# A minibinder for a phage gp6-like head-tail connector protein

A tryptophan sat next to last in the target's chain, followed only by a phenylalanine, and this aromatic tail formed one edge of the binding site. The target was a phage gp6-like head-tail connector protein from Bacillaceae, and facing it was a three-helix minibinder of 67 residues. Every structure and binding outcome here came from computational prediction, and none was measured in an assay.

The target: MHLKVITEATESAVSVDTVKDYLRIDYSDEDMLIQSMIGASVSHVETFIRRSLAPKTYELTCEVSGLIKLPNPPVTSIEKVTIGGHAINDYMRVPSEPNVLEIPCDDKNLTLEVQYIAGYNKLPKPIEQAVLLLISHFYENREAVIVGTSVVKMPFSVEALLYPYKGWF

The starting binder: MTKEELREKMKVVAYKQVDNQGEDLNEEEKLIYQIFLEYLQKMVDEGKEPDKDESLDFVFEELKKRQ

Predicted starting complex, target first:
């Protein structure tokens, strides 16, 4: 199984302006640092909950199976499905689990490719709050930590906000 | 209701609440999600990682108690 990002999100899940309002910052001297902390915090949350926080286009490549769970929900659209290099249209999103595709083929010798869009169009408020809290944590500790060279543990209060979004079902 | 029937209902509730931000939950689905959130709060209070099979068992038993 191989997963590739075809198109990154056009906008960050959380804007610099939103972060500056949250932190009560009126100046632009730290905008690049804030942008870096947004990237790190969004990536960290995405890894923790295994969901895309903003819409991205993915390509999943794997051997054919009758049921395929698409990574990084929520899945918003299926762009293209190919089996052995040939486009098909008779796949189905499972009604009770729309992030799962039912594929009308079980020939494991063939390669399945799925292009799909996944990520929140509107970020849930609890996830937004979790990202902002994590950024605030990094910002308050910035003098002792260089982003990307030190590990800062995700605060337990942030994890609690994210629990409903980890794949329970 | 059997535990397997509840498992399928919980999948639908999760999709409606987590992926679609709470759209169109009926009264039973709202109760299922409320009890699920109670399970999560218990795990937070105990400092434990939530578990899918434990959450199903918890919701199943709580639904029986409230009937």
């Amino acid at each position: 199984m191989h997963l590739k990002v075809i198109t990154e999100a056009t906008e960050s899940a959380v804007s610099v302006d939103t972060v500056k309002d949250y932190l009560r910052i009126d100046y632009s001297d730290e905008d690049m640092l804030i942008q870096s902390m947004i990237g790190a915090s969004v990536s960290h949350v995405e890894t923790f909950i295994r969901r895309s926080l903003a819409p991205k286009t993915y390509e999943l490549t794997c051997e054919v199976s009758g049921l395929i769970k698409l990574p990084n929900p929520p899945v918003t659209s299926i762009e293209k499905v190919t089996i052995g290099g040939h486009a098909i249209n008779d796949y189905m999103r499972v009604p009770s689990e729309p992030n799962v595709l039912e594929i009308p083929c079980d020939d494991k010798n063939l390669t399945l490719e799925v292009q799909y869009i996944a990520g929140y169009n509107k970020l849930p408020k609890p996830i937004e709050q979790a990202v902002l809290l994590l950024i605030s944590h990094f910002y308050e500790n910035r003098e002792a930590v260089i982003v990307g060279t030190s590990v800062v543990k995700m605060p337990f209060s942030v994890e609690a906000l994210l629990y409903p979004y980890k794949g329970w079902f | 209701m059997t535990k397997e029937e509840l498992r399928e209902k919980m999948k639908v509730v999760a999709y409606k609440q987590v992926d679609n931000q709470g759209e169109d939950l009926n009264e039973e689905e709202k109760l299922i999600y409320q009890i699920f959130l109670e399970y999560l709060q218990k795990m937070v209070d105990e400092g434990k990682e939530p578990d899918k099979d434990e959450s199903l068992d918890f919701v199943f038993e709580e639904l029986k108690k409230r009937q």

The binder's first helix ran from the target's Phe169 toward a polar patch around Arg51, Ser96, Glu97 and Asn99. Its second helix and the following loop lay against the target's Phe156, Tyr163, Pro164 and Trp168. Throughout, Arg51 and all residues numbered above 67 belong to the target, and the rest to the binder.

A script chose the edits. Each mutant was built on the best design so far, the incumbent, and compared with it.

## Helix 1 and the target's loops

We began with p.Tyr15Phe, at a helix 1 tyrosine that rested against the target's Pro98. Relative to the incumbent, the edit was likely neutral for binding, and the starting design stayed. Phenylalanine kept the proline contact, suggesting that the hydroxyl added little. Elsewhere, Lys52 lost its hydrogen bond to the backbone of the target's Phe169.

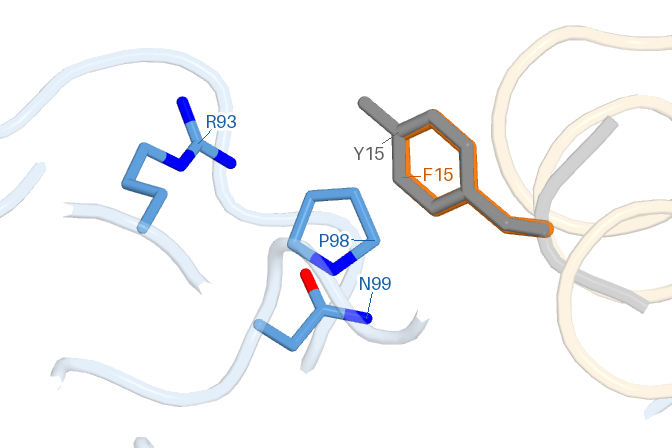
The p.Tyr15Phe edit beside Arg93, Pro98 and Asn99, with the old side chain gray, the new one orange and target residues blue. These views use one predicted model apiece and draw its polar contacts as dashes; only those that persist from model to model count as bonds in the text.

Next came p.Glu8Ile/p.Tyr15Met/p.Lys52Thr. Glu8 grazed the target's Ser96, Tyr15 met Pro98, and Lys52, in helix 3, lay against Trp168 and Phe169. Bearing these edits, the binder was predicted to bind less strongly. It could not be placed reliably on the target, so no new contacts could be read and no single edit blamed.

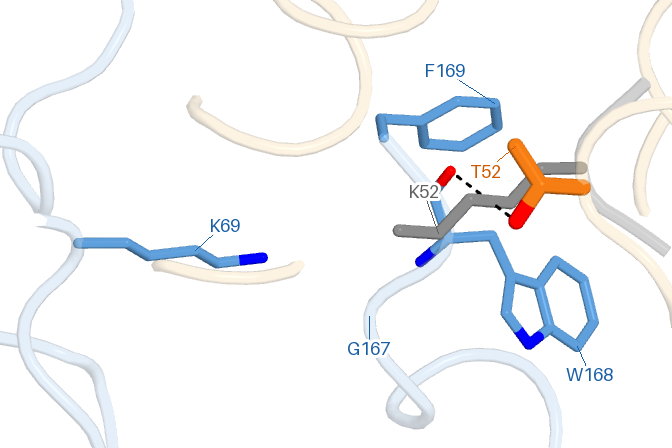
The p.Lys52Thr edit with the target's Gly167, Trp168 and Phe169.

In p.Val18Ile/p.Val44Phe, two valines grew. Val18 touched the target's Tyr165 and made a backbone hydrogen bond to Tyr120, while Val44, in helix 2, met Phe156 and Tyr163. With these edits the modelled complex strengthened, and the mutant became the incumbent. Both positions kept their partners, with Ile18 also reaching Phe169 and Phe44 adding Glu159 and Ala160. The backbone of Lys48 gained a hydrogen bond to Tyr163. Larger nonpolar side chains probably covered more of the target, though the credit belonged to the pair.

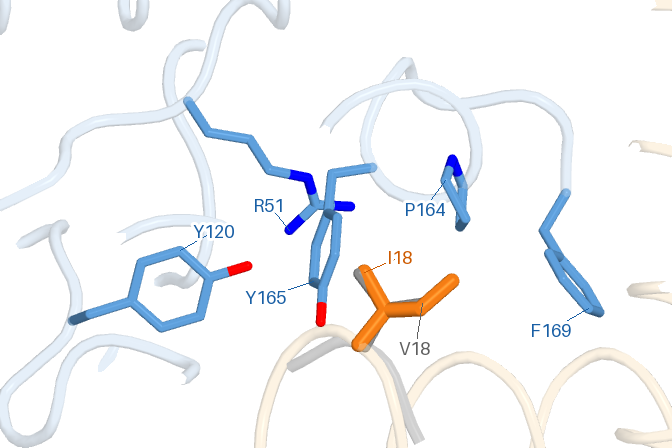
The p.Val18Ile edit among the target's Tyr120, Pro164, Tyr165 and Phe169.

## The surface around the target's Tyr163 and Trp168

The mutant p.Glu8Thr/p.Phe44Met/p.Pro50Thr changed Glu8, now hydrogen-bonded to the target's Ser96, the newly installed Phe44, and Pro50, a loop residue against Tyr163 and Trp168. Predicted affinity went down. Thr8 only brushed Ser96, Met44 lost Glu159, and Thr50 lost Trp168. Each position gave something up, so the cost may have been shared.

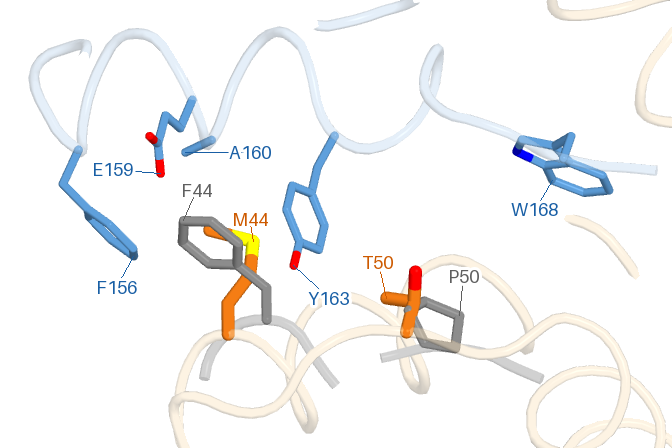
The p.Phe44Met and p.Pro50Thr edits near the target's Phe156, Glu159, Tyr163 and Trp168.

Then p.Pro50Leu altered that proline between the target's aromatic rings on its own. The prediction was a regression from the incumbent. Leucine still touched Tyr163 and Trp168, but the surroundings rearranged: Trp168 gained contact with helix 1 and lost Leu40, while Phe36 and Leu37 lost Phe169 and Pro164, respectively. Proline's compact ring and restricted backbone may have held the loop in a way that hydrophobicity alone could not.

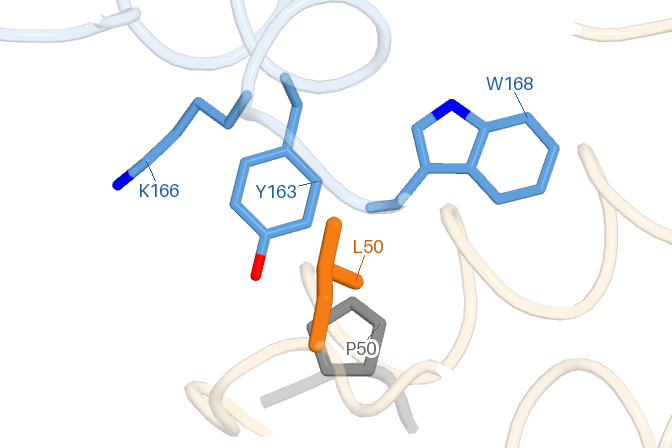
The p.Pro50Leu edit with the target's Tyr163, Lys166 and Trp168.

With p.Ile18Val/p.Phe36Arg, position 18 returned to valine and a helix 2 phenylalanine became charged. Both old side chains touched the target's Phe169. The computed effect on binding was unfavorable. Neither replacement reached Phe169, and Arg36 met Trp168 instead. Thinner nonpolar cover at the tail plausibly outweighed the gains, which included a salt bridge from Glu49 to the target's Lys166.

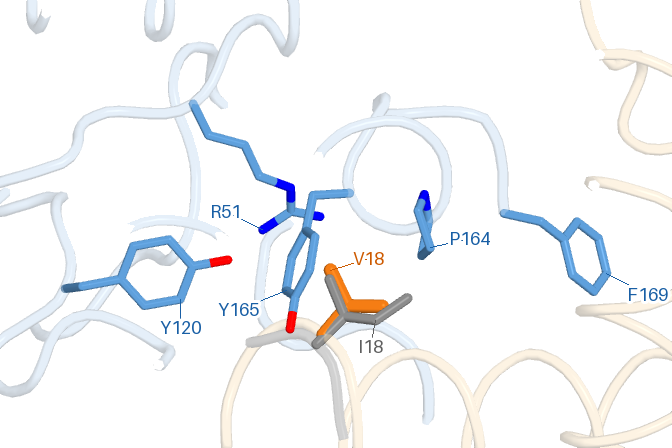
The p.Ile18Val edit near the target's Tyr120, Tyr165 and Phe169.

In p.Tyr15Gln/p.Tyr33Val/p.Leu40Ala, Tyr15 had been against the target's Pro98, Tyr33 at the fringe of Pro164, and Leu40 against Pro164 and Trp168. Relative to the incumbent, the combination was likely very detrimental to binding. No dependable binding pose emerged. Shrinking three side chains may have undermined the interface, the binder's own fold, or both.

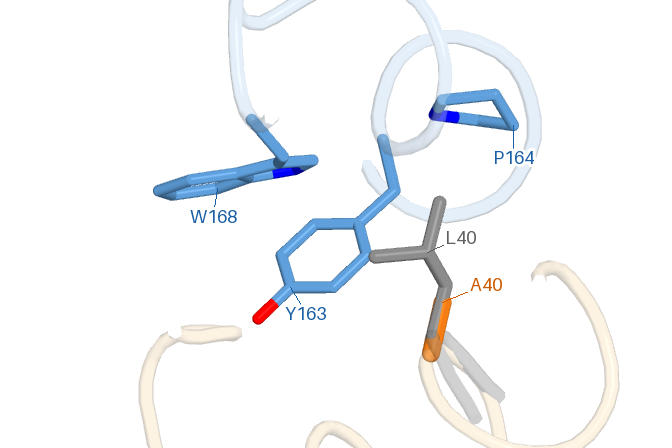
The p.Leu40Ala edit beside the target's Tyr163, Pro164 and Trp168, with the mutant laid onto the earlier design's pose.

The edits p.Glu8Asp/p.Pro50Ile/p.Lys52Tyr revisited Glu8 at the target's Ser96, Pro50 at Tyr163 and Trp168, and Lys52, which touched Phe169 and hydrogen-bonded to its backbone. Carrying them, the binder was expected to bind less strongly. The shorter Asp8 made no lasting contact, Ile50 kept only Tyr163, and Tyr52 touched Phe169 without the hydrogen bond. Any of these losses could have contributed.

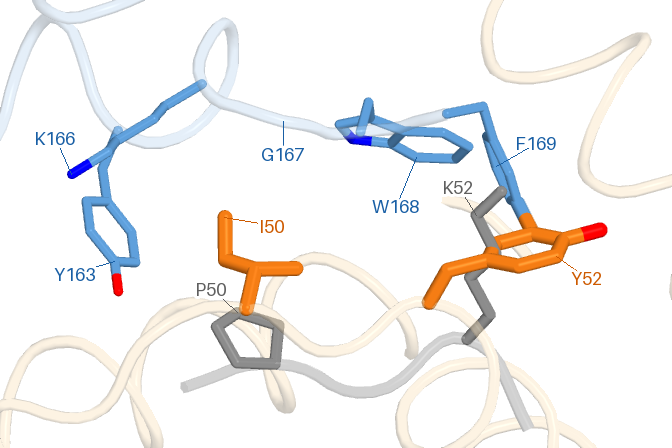
The p.Lys52Tyr and p.Pro50Ile edits with the target's Tyr163, Trp168 and Phe169.

One step along the loop from the proline, p.Glu49Asp shortened a side chain that leaned on the target's Trp168. The modelled complex held about as well as before, and the incumbent stayed. Aspartate left Trp168 and just skimmed Tyr163, so the glutamate's contact was probably worth little.

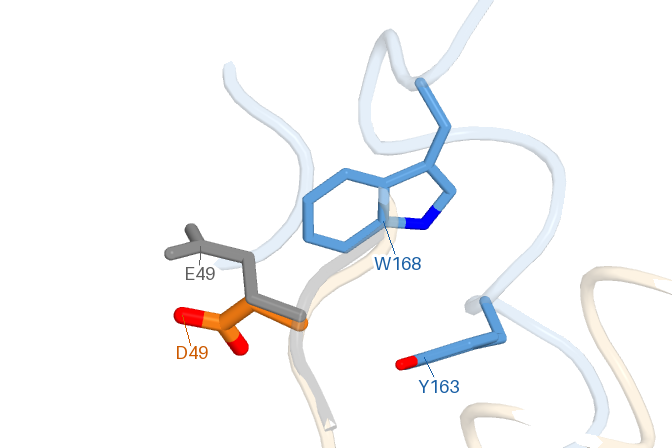
The p.Glu49Asp edit near the target's Tyr163 and Trp168.

## The polar patch and the aromatic face

The mutant p.Lys11Ser/p.Ile18Val/p.Asp19Asn lay entirely in helix 1. Lys11 formed a salt bridge with the target's Glu97, and Ile18 touched Tyr165 and Phe169. Asp19 paired with Arg51, touched Pro74 and hydrogen-bonded to Asn99. Predicted affinity fell steeply, and the binder's placement became uncertain. Valine at 18 had been compatible with a defined pose before, which cast suspicion on the removal of the two charges.

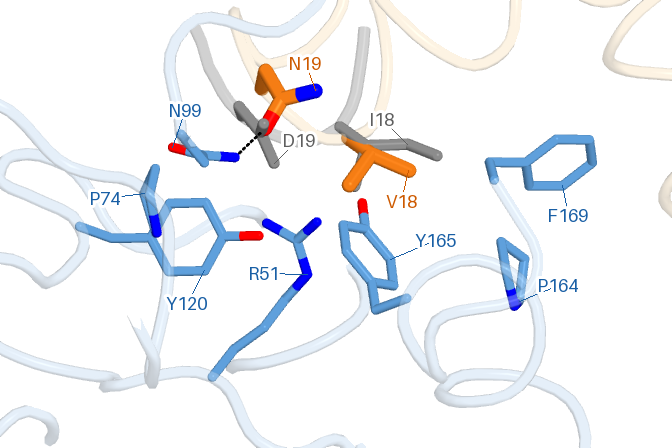
The p.Ile18Val and p.Asp19Asn edits among the target's Arg51, Pro74, Asn99 and Tyr165.

Across the interface, p.Phe44His/p.Pro50Tyr replaced the ring spanning the target's Phe156, Glu159, Ala160 and Tyr163, together with the proline beside Trp168. The prediction was a large regression, and the binder shifted on the target. His44 hydrogen-bonded to Glu159 and touched Lys153 and Phe156, but left Ala160 and Tyr163. Tyr50 added Lys166. Far away, the Lys11 salt bridge and Glu8 hydrogen bond broke, suggesting that local accommodation came at the expense of the polar patch.

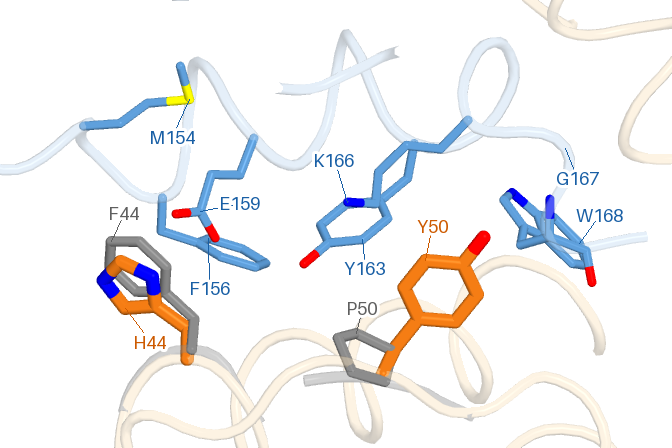
The p.Phe44His and p.Pro50Tyr edits near the target's Phe156, Glu159, Tyr163 and Trp168, with the old binder laid onto the new pose.

In p.Lys11Arg/p.Tyr15Gln/p.Pro50Tyr, the old residues met the target's Ser96 and Glu97, its Pro98, and its Tyr163 and Trp168, respectively. The computed effect on binding was strongly unfavorable, with no trustworthy pose to inspect. Gln15 and Tyr50 had each appeared in another large predicted loss, so this said little about arginine, which preserved the charge at 11.

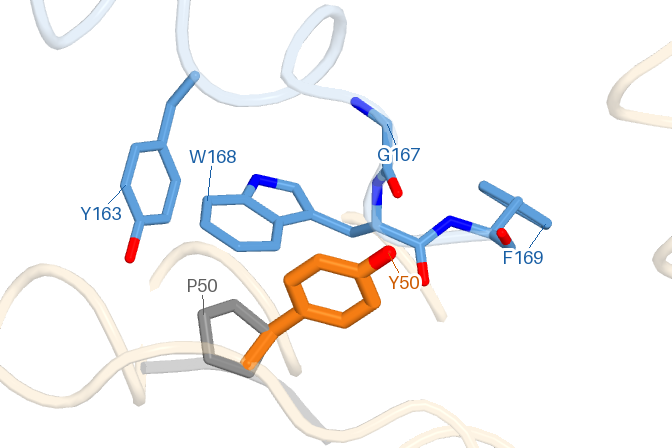
The p.Pro50Tyr edit beside the target's Tyr163, Trp168 and Phe169, with the mutant laid onto the earlier design's pose.

Then came p.Tyr15Ala/p.Ile18Leu, at the ring against the target's Pro98 and the isoleucine against Tyr165 and Phe169. Relative to the incumbent, the pair was likely detrimental to binding. Yet Ala15 still touched Pro98, and Leu18 kept the old partners while adding Pro164 and a backbone hydrogen bond to Arg51. The contacts did not explain the result, although a methyl group would bury less of the proline than a ring.

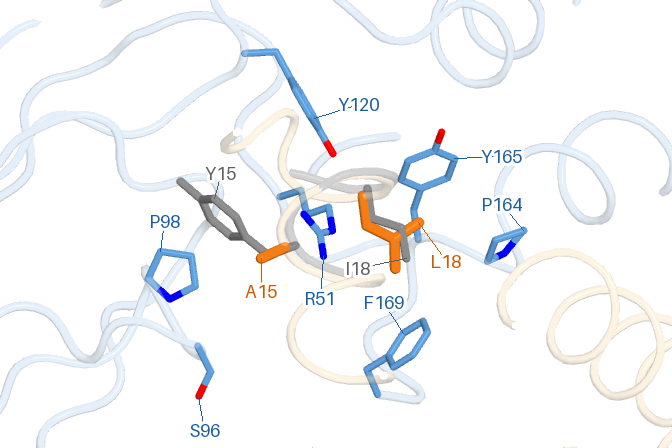
The p.Ile18Leu and p.Tyr15Ala edits with the target's Arg51, Pro98, Tyr165 and Phe169.

## Around the target's Phe169

The single edit p.Phe36Trp enlarged the helix 2 ring that touched the target's Phe169. Bearing it, the binder was predicted to bind more strongly, and this became the incumbent. Trp36 had the same partner, perhaps covering it more broadly. Elsewhere, Asn20 gained Tyr120, Pro124 and a hydrogen bond to the Lys122 backbone, while Met10, Val12 and Gln21 lost contacts. The benefit may therefore have been partly indirect.

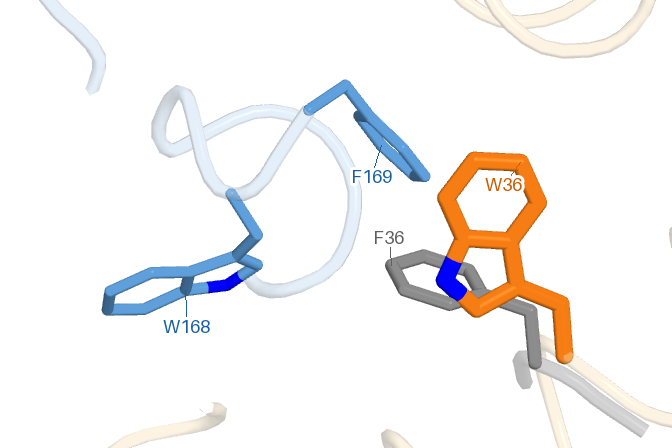
The p.Phe36Trp edit beside the target's Trp168 and Phe169.

The mutant p.Ala14Leu/p.Trp36Phe/p.Ser55Ile changed a residue in each helix. Ala14 and Trp36 touched the target's Phe169, while Ser55 had no stable partner. With these edits the modelled complex strengthened, and all three were carried forward. Leu14 lay against Phe169, Ile55 reached both Trp168 and Phe169, and the restored Phe36 only grazed Phe169. Met10 regained that ring as Ile18 left it. The new aliphatic side chains probably enclosed the tail well enough to make Trp36 dispensable, but neither was tested alone.

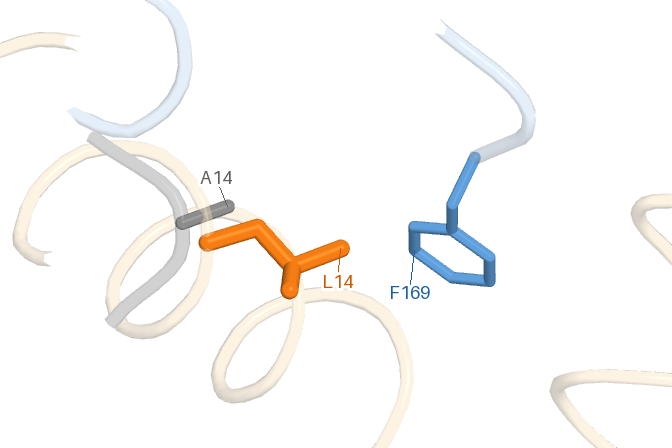
The p.Ala14Leu edit against the target's Phe169.

## From the target's Arg51 to its tail

With p.Asp19Val we returned to the aspartate that met the target's Arg51, Pro74 and Asn99. Predicted affinity dropped sharply. Valine kept only Pro74, being unable to form either the salt bridge or the side-chain hydrogen bond, and Leu40 lost Tyr163. This single edit suggested that the pocket needed a carboxylate, consistent with the earlier mutant containing Asn19.

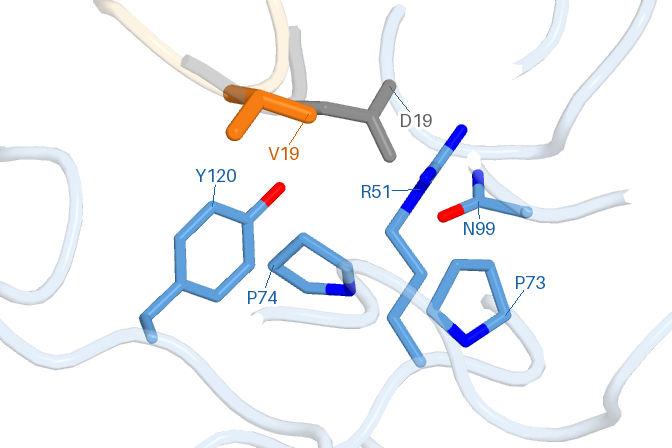
The p.Asp19Val edit among the target's Arg51, Pro74 and Asn99.

In helix 3, p.Ile55Leu swapped in an isomer where isoleucine touched the target's Trp168 and Phe169. The prediction was a regression from the incumbent. Leucine reached only Phe169, a ring that Phe36 gained and Met10 lost. Since size was unchanged, the position of the branch probably determined whether the side chain could meet both rings.

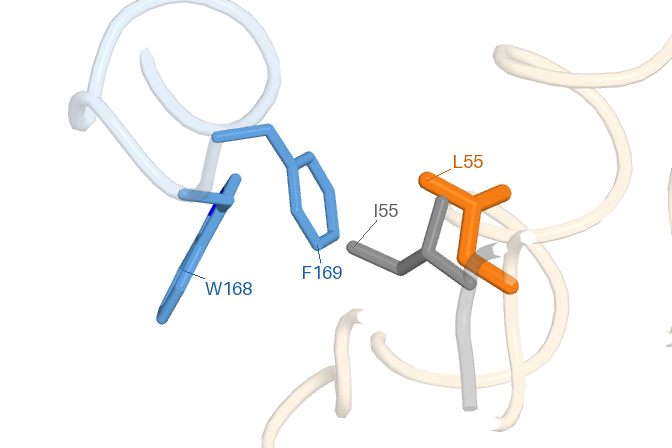
The p.Ile55Leu edit with the target's Trp168 and Phe169.

The edit p.Pro50Lys put a long, charged side chain where proline met the target's Tyr163 and Trp168. The computed effect on binding was strongly unfavorable. Lysine kept Trp168 and hydrogen-bonded to the backbone of Gly167, but lost Tyr163. Glu49 also left Trp168, and Ile55 left Phe169. As with leucine, giving up proline's shape seemed to disturb neighboring contacts.

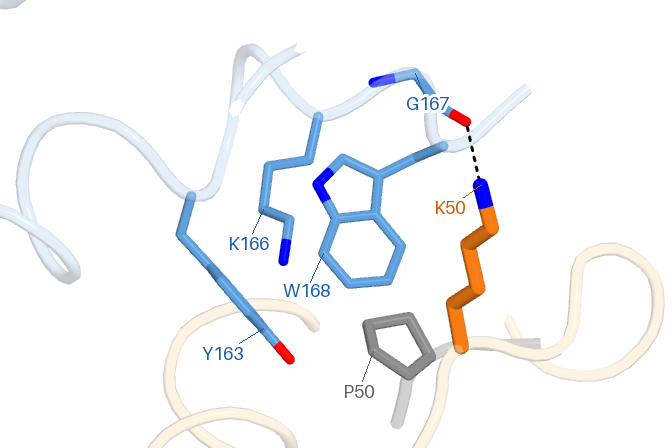
The p.Pro50Lys edit near the target's Tyr163, Gly167 and Trp168.

In helix 2, p.Leu40Trp enlarged a leucine nestled among the target's Tyr163, Pro164 and Trp168. Relative to the incumbent, it was likely very detrimental to binding. Tryptophan kept the same partners, but the tail's contacts were redistributed. Lys52 and Ile55 lost Phe169 and Glu49 lost Trp168, while Lys11, Phe36 and Lys52 picked up others. The indole may have crowded a space that leucine already filled.

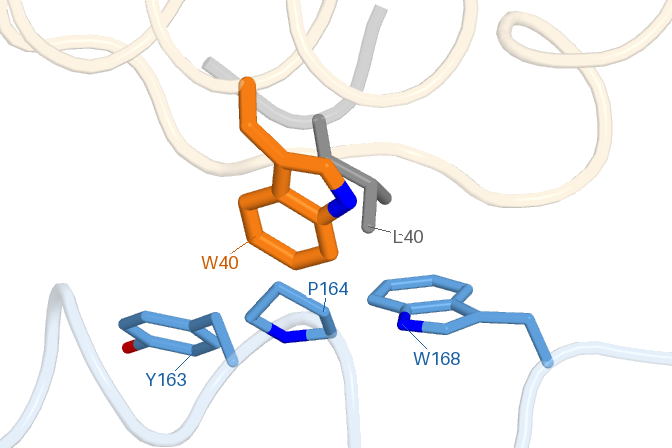
The p.Leu40Trp edit among the target's Tyr163, Pro164 and Trp168.

## What the target wanted

The best design carried p.Ala14Leu/p.Val18Ile/p.Val44Phe/p.Ser55Ile, with position 36 back at its original phenylalanine. It was predicted to bind far better than the start, and its interface was modelled with confidence.

The final binder: MTKEELREKMKVVLYKQIDNQGEDLNEEEKLIYQIFLEYLQKMFDEGKEPDKDEILDFVFEELKKRQ

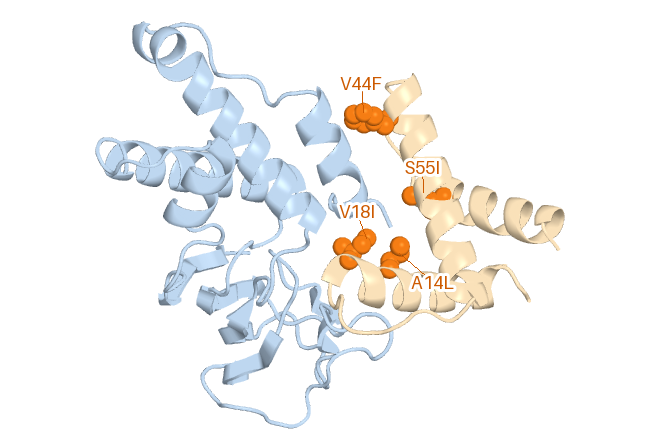
The whole final complex, with the target pale blue, the binder pale orange and side chains that differ from the start as orange spheres.

The predictions favored close nonpolar cover of the target's aromatic end. On the binder, that meant Met10, Leu14 and Ile55 around Phe169, Ile18 at Tyr165, and Phe44 across Phe156 and Tyr163, although the four retained edits were introduced only in combinations. Shape mattered too: Leu40 was preferred to tryptophan, and Ile55 to leucine. Every mutant that replaced Pro50 was predicted to bind less well. Tryptophan at 36 helped while Ala14 and Ser55 were present, but the best design did without it.

At the polar patch, the predictions favored an acid at binder position 19, facing the target's Arg51 and Asn99. They were also consistent with keeping Lys11 at Glu97, Glu8 at Ser96 and an aromatic ring at 15 against Pro98, though these were removed only alongside other edits. The hydroxyl of Tyr15 and the length of Glu49 made little computed difference. The changes to avoid, by these predictions, were removing the charge of Asp19, replacing Pro50, and overfilling position 40.